# Fitting a minibinder to a VOC domain

How does a small protein grip a surface where charged and greasy groups sit side by side? Burying a hydrophobic patch is favorable, but any charge or backbone group stripped of water along the way needs a new partner. That is the problem posed by this site on a VOC domain-containing protein from Chloroflexota.

Target sequence: MGNNWKLHHIAVIVRDIDKAVAYYQSLGIATAGREVEFPEAKPKIRAKFVNMGPVPIEFIQPIKGESSIYKDFLDSKGEGVQHVAFAVDNLGEEEAKLTDKGVSVIVKGKAPAAFGSISAHFDTRQVGDFAIQLIQE

Starting minibinder, 69 residues: MLTEEERDEKARKVIKAWLNSDDPEERKVAEDFYRRAKEKGLDPEKVGVEMYPRPDGPPYPGVVLNPPN

Every structure and binding outcome here comes from computation, and none has been measured. Each mutant is built on and compared with the best design so far, called the reference.

## The binder's strands and adjoining loops

G48S adds a side chain to a binder loop glycine that only grazes target R34. According to the prediction, this mutant binds far worse than the reference. It has no reliable placement on the target, perhaps because the loop needs a backbone shape that glycine adopts more easily than serine.

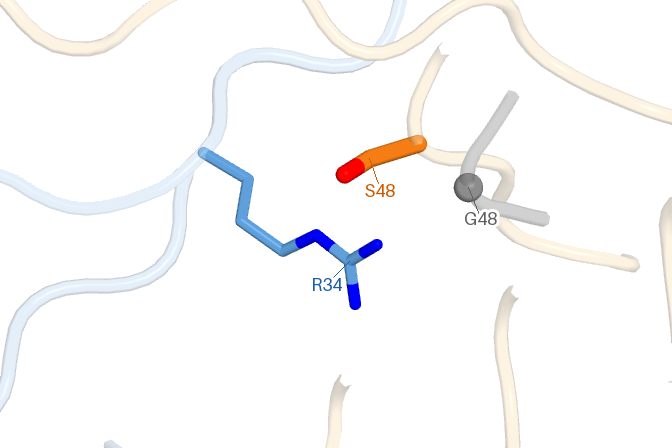
G48S beside target R34, with the old residue in gray, the new side chain in orange and the target in blue. These views use one predicted model apiece and draw its polar contacts as dashes; the text counts only contacts that most of the models share.

W18F/Q-free positions aside, the next mutant is W18F/R54Q/G62L/P68K. In the reference, helix residue W18 rests on target P112, R54 and G62 skim the surface, and P68 has no lasting contact. By the model's reckoning, the mutant is a stronger binder, and it becomes the reference.

Binder L62 now covers target V36, E37, P39 and P43, F18 meets target A111 and P112, and Q54 reaches target P43. Binder K68 lies near the like charge of target R34. Leucine plausibly buries surface that glycine left open, but the gain cannot be assigned to any one mutation.

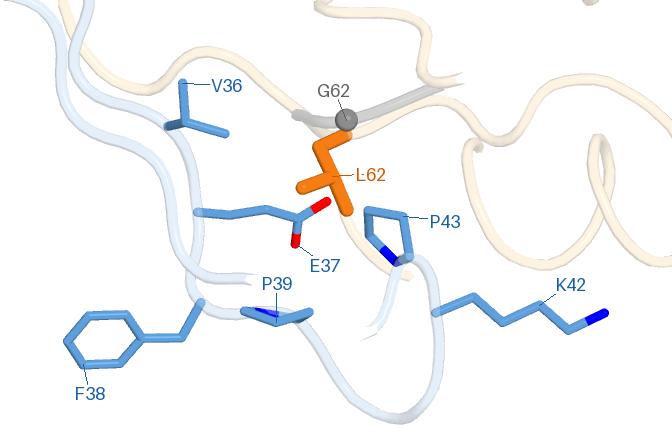
G62L among target V36, E37, F38, P39, K42 and P43.

P61A replaces a proline in the binder's second strand that just brushes target E37. Against the reference, it loses heavily on predicted affinity. Alanine makes no steady contact, and binder R7, Y52 and P59 let go of target H8, P43 and G109, respectively. These scattered losses suggest that proline helps hold the binder in shape.

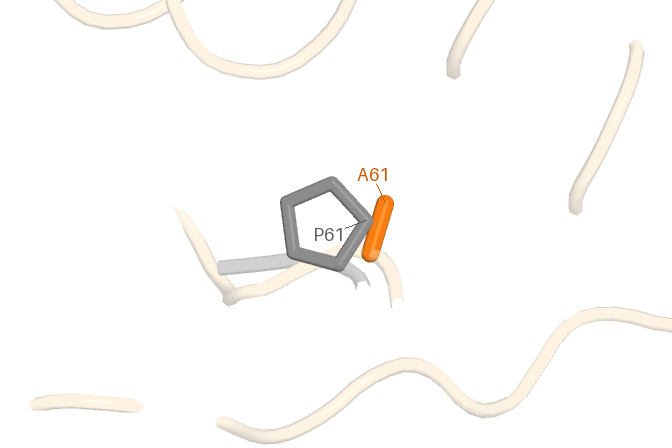
P61A, with no target residue near enough to be drawn.

R7L/E50F/L62P/P67E alters binder R7 and E50, which form salt bridges with target E137 and R34, along with L62 on the target's V36 patch and the unengaged P67. Our calculations indicate that it strongly disfavors complex formation. No dependable pose emerges. Lost charge pairs or a proline disrupting the strand could each be responsible.

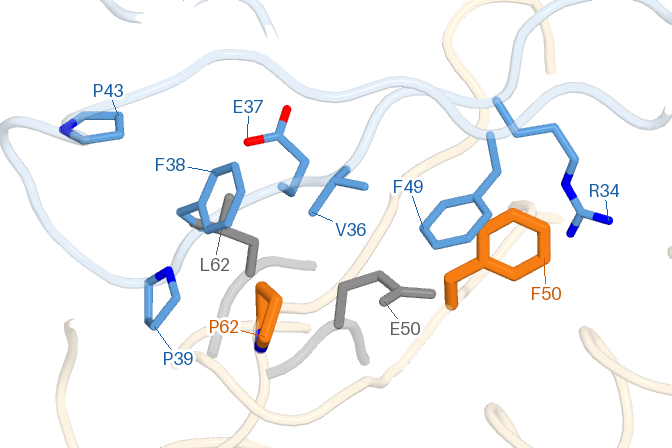
L62P and E50F near target R34, V36, E37, P43 and F49.

V63K changes a binder strand residue that lies against target E37 and hydrogen bonds with it, backbone to backbone. Predicted affinity declines sharply, and the model cannot settle on a complex. Lysine beside glutamate might look attractive, but valine's branched side chain favors an extended backbone, which may matter more for this pairing.

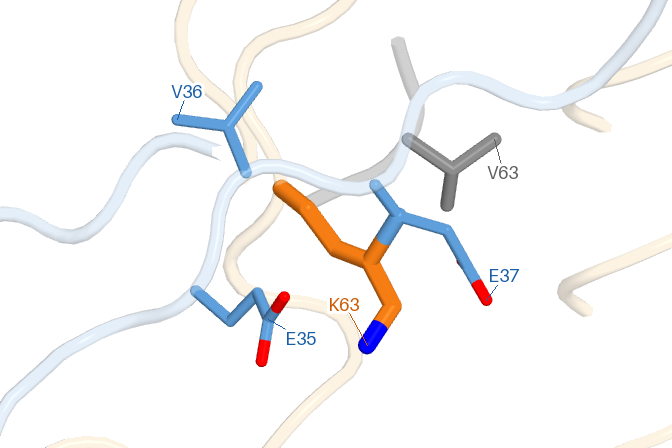
V63K alongside target E35, V36 and E37.

F18W/P53F/Q54R/L62G restores three starting residues, at positions touching target A111, P112 and the patch around P43, and replaces binder P53, which sits on target V107. The prediction has it binding far worse than the reference. The binder shifts, its F53 meets target S117, and its R54 and G62 hardly reach the surface. Undoing earlier changes and adding a bulky ring may both contribute.

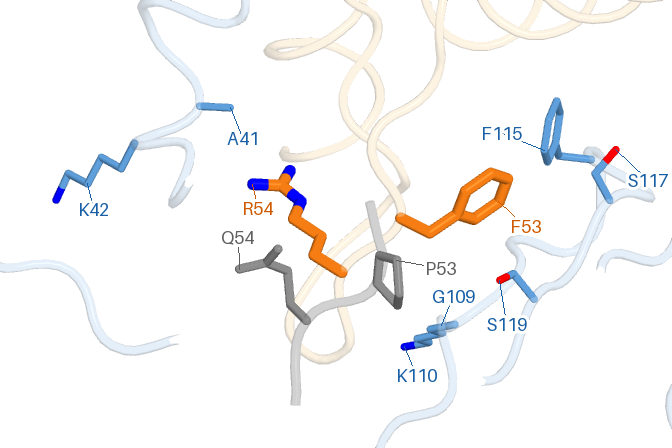
P53F and Q54R near target K42, G109, K110, F115 and S117.

K13F/F18V/E50Q/N66L spans the interface. Binder K13 and F18 touch the target between A111 and F115, binder E50 pairs with target R34, and binder N66 hydrogen bonds to the target backbone at G33 and E35. The model rates this a much weaker binder and finds no convincing pose. Glutamine lacks the charge for a salt bridge and leucine's side chain cannot hydrogen bond, though the helix mutations could also be at fault.

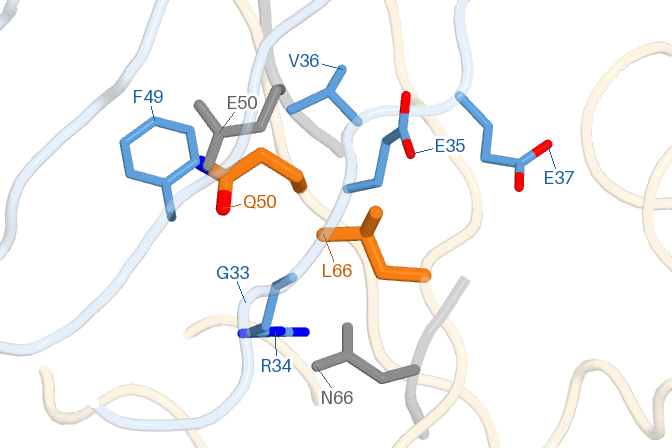
N66L and E50Q beside target G33, R34, E35, V36 and F49.

Q54E turns the binder's loop amide on target P43 into an acid of nearly the same shape. Against the reference, it loses badly on computed affinity, with no trustworthy pose. Pulling a carboxylate out of water may be costly here, but target lysines are also nearby, and the contacts do not settle the cause.

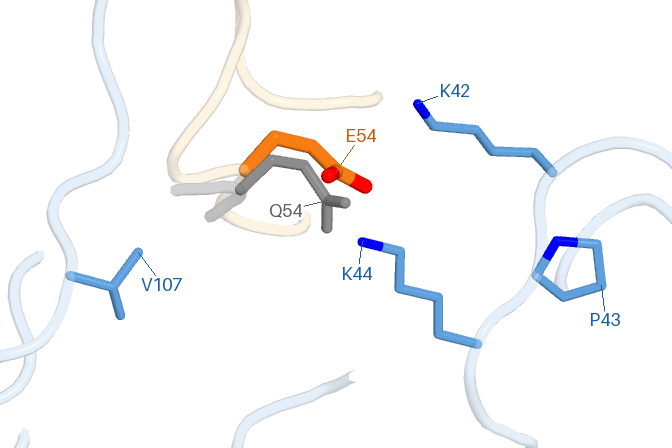
Q54E near target K42, P43, K44 and V107.

V64T swaps a methyl for a hydroxyl where the binder leans on target R34. The calculations indicate that this strongly disfavors the complex, leaving its geometry uncertain. Arginine has a hydrocarbon stem as well as a charged tip, and a wholly nonpolar neighbor may suit that stem better.

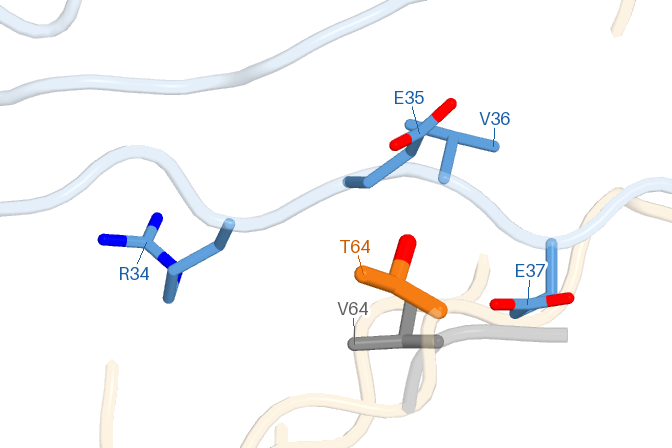
V64T beside target R34, E35, V36 and E37.

## The binder's N-terminus

M1N replaces the binder's opening methionine, which lies against target K6. Modelled affinity declines. Asparagine still touches that lysine, while binder V14 loses contact with target A111. Methionine's longer, greasier chain may be the better match for the lysine stem, although the contacts give little direct evidence.

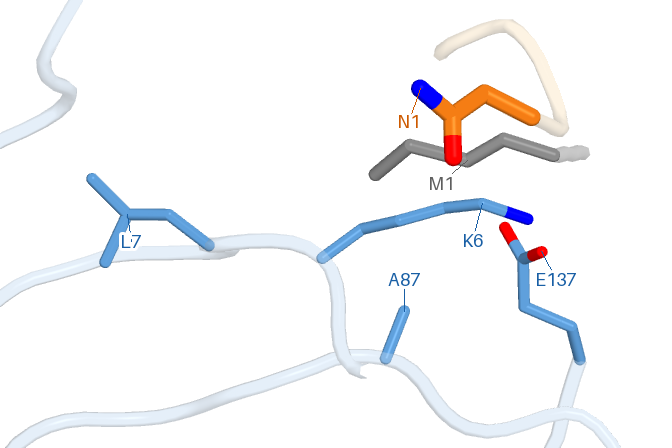
M1N among target K6, L7, A87 and E137.

## Against the target's strands

P53A trims the binder proline resting on target V107. According to the prediction, the mutant binds about as well as the reference, which is kept. Alanine preserves the contact, suggesting that a small nonpolar group is enough and that this proline's rigidity is dispensable.

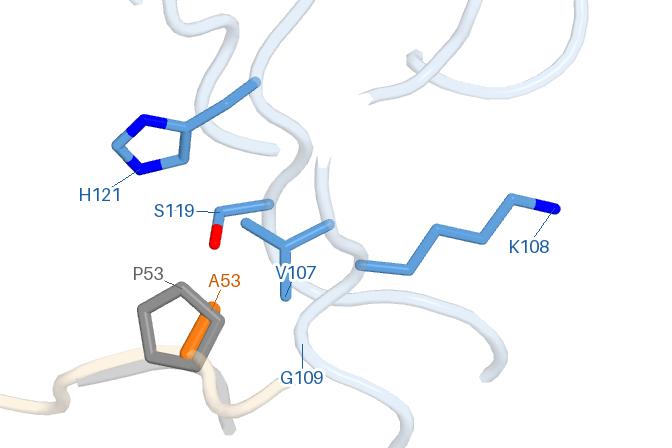
P53A near target V107, K108, G109 and H121.

Y52I replaces a binder tyrosine that nestles against target P43 and I45 and hydrogen bonds to target E58. By the model's reckoning, the result is a weaker binder. Of those partners, isoleucine keeps only P43. Tyrosine probably suits the spot because its ring supplies reach and packing surface while its hydroxyl satisfies the glutamate.

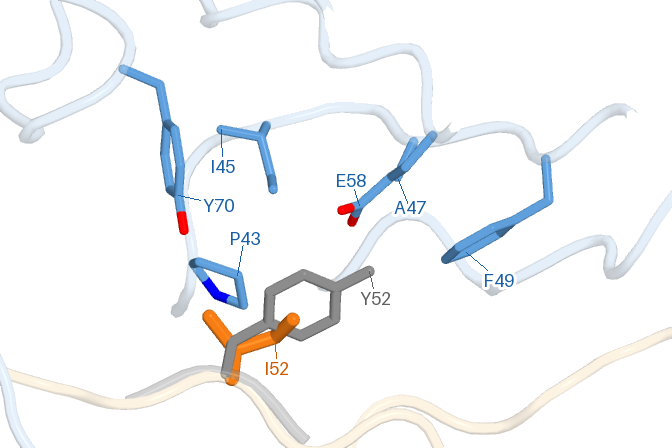
Y52I among target P43, I45, F49, E58 and Y70.

## The binder's helices and tail

V14P changes a residue in the binder's first helix that contacts target A111 and F115. Against the reference, it loses by a wide margin on predicted affinity. No clear binding arrangement remains. Proline cannot donate the backbone hydrogen bond a helix relies on, so it likely distorts the surface facing this hydrophobic patch.

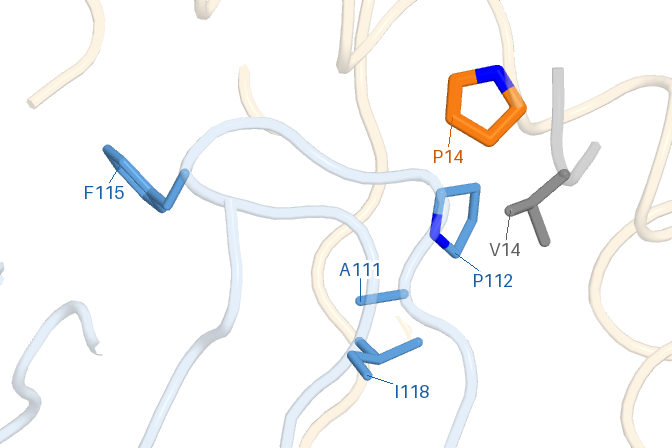
V14P facing target A111, P112, F115 and I118.

P67S alters a residue in the binder's tail with no persistent target contact. Our calculations indicate that it favors complex formation, and the mutant becomes the reference. Serine makes no steady contact either, but the backbone of binder V49 gains a hydrogen bond to target R34. Any benefit seems indirect, perhaps from a looser tail letting nearby segments settle.

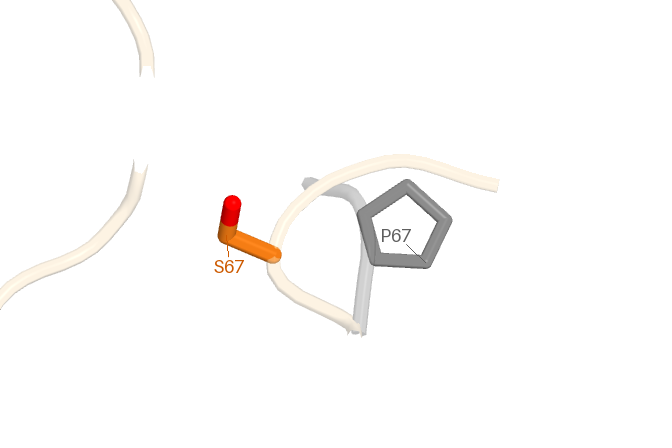
P67S, with no target residue within drawing distance.

A17K/E25R/Y60E/L65M involves binder A17 on target P112 and F115, binder Y60 on target K42, and binder E25, which grazes that same lysine. Binder L65 lies along target E35, V36 and E37. Predicted affinity falls steeply.

Binder M65 keeps the backbone hydrogen bond to target E35, but the new K17 scarcely meets target F115, and binder R25 and E60 have no stable partners. Putting a charge against a greasy patch is one plausible cause among several.

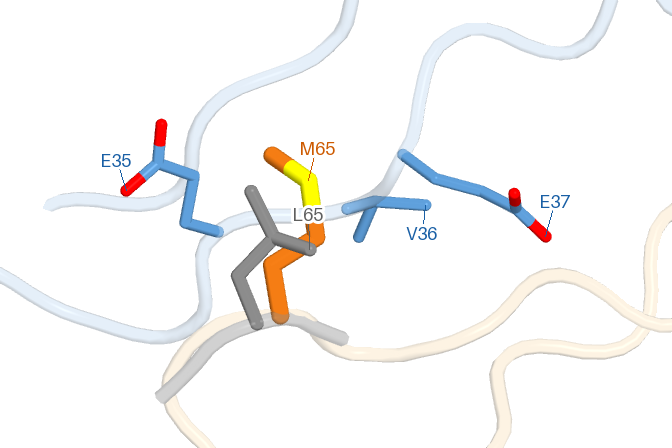
L65M alongside target E35, V36 and E37.

## The first strand and the loop beyond it

E26R/E50D/Y52L/P55A changes binder E26, at the fringe of target P112, and binder P55, on target V107. It also shortens binder E50 and Y52, the polar partners of target R34 and E58. The prediction has this mutant binding far worse than the reference.

Binder D50 still touches target V36 but loses the salt bridge, and binder R26, L52 and A55 make only glancing contact. Aspartate seems to have the charge without the reach, though its share of the loss is not isolated.

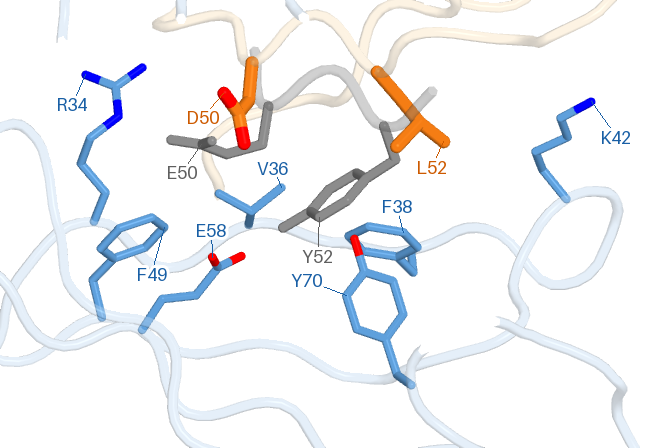
Y52L and E50D near target R34, V36, K42, F49 and E58.

M51L exchanges one hydrophobic side chain for another where the binder's first strand meets target I118. The model judges it a weaker binder than the reference. Leucine retains that contact, while binder V14 parts from target A111. Methionine's flexible, unbranched chain may fit more closely, but the contacts alone do not explain the difference.

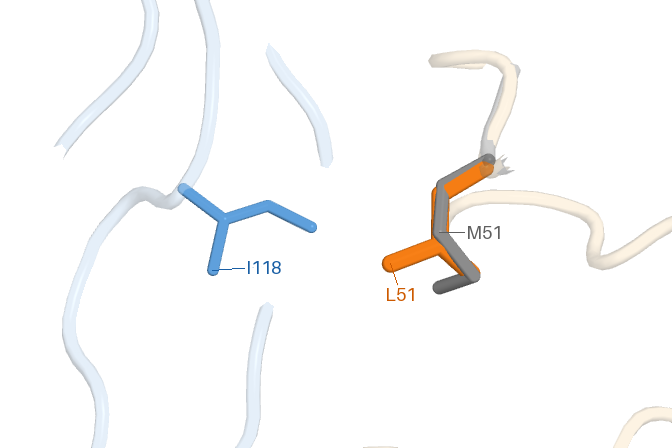
M51L against target I118.

P59A replaces a binder loop proline lying on target G109, K110 and I118. Against the reference, it wins on predicted affinity and is carried forward. Alanine stays on target G109 and forms a backbone-to-backbone hydrogen bond with target K110. Unlike proline, it has a backbone NH to donate, which plausibly outweighs the reduced packing. The contact between binder V14 and target A111 disappears here too, so its loss is a poor explanation for earlier setbacks.

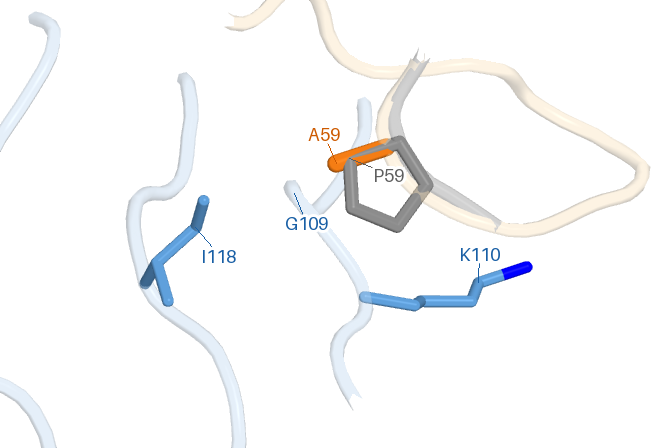
P59A beside target G109, K110 and I118.

## What this target wants

The best design carries W18F/R54Q/P59A/G62L/P67S/P68K and is predicted to bind far better than the starting minibinder, with a confidently modelled interface.

Its sequence: MLTEEERDEKARKVIKAFLNSDDPEERKVAEDFYRRAKEKGLDPEKVGVEMYPQPDGPAYPLVVLNSKN

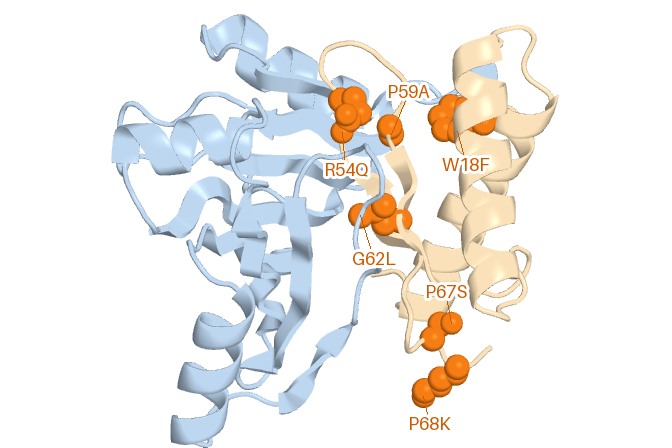
The whole final complex, with the target in pale blue, the binder in pale orange and side chains that differ from the start as orange spheres.

The predictions favor a binder that satisfies the target's exposed backbone. Binder V63, L65 and N66 hydrogen bond along target G33, E35 and E37, while binder A59 pairs with target K110. Nonpolar side chains accompany the longer stretch, with leucine at binder position 62 and valines at 63 and 64.

Around target R34, the favored design places acids at binder positions 4, 8 and 50. It keeps methionine at 51 for target I118, tyrosine at 52 for target I45 and E58, a small residue at 53, and neutral glutamine at 54. Binder V14, A17 and F18 present a hydrophobic helix face to the patch formed by target A111, P112 and F115.

The predictions argue against an acid at binder position 54, lysine at 63, a polar swap at 1 or 64, and proline within the first helix. They also favor keeping binder G48 and P61, which appear to matter for shape despite little direct contact. Prolines are best judged individually: in these models, replacing one is costly at 61, neutral with alanine at 53, and helpful with alanine at 59 or serine at 67.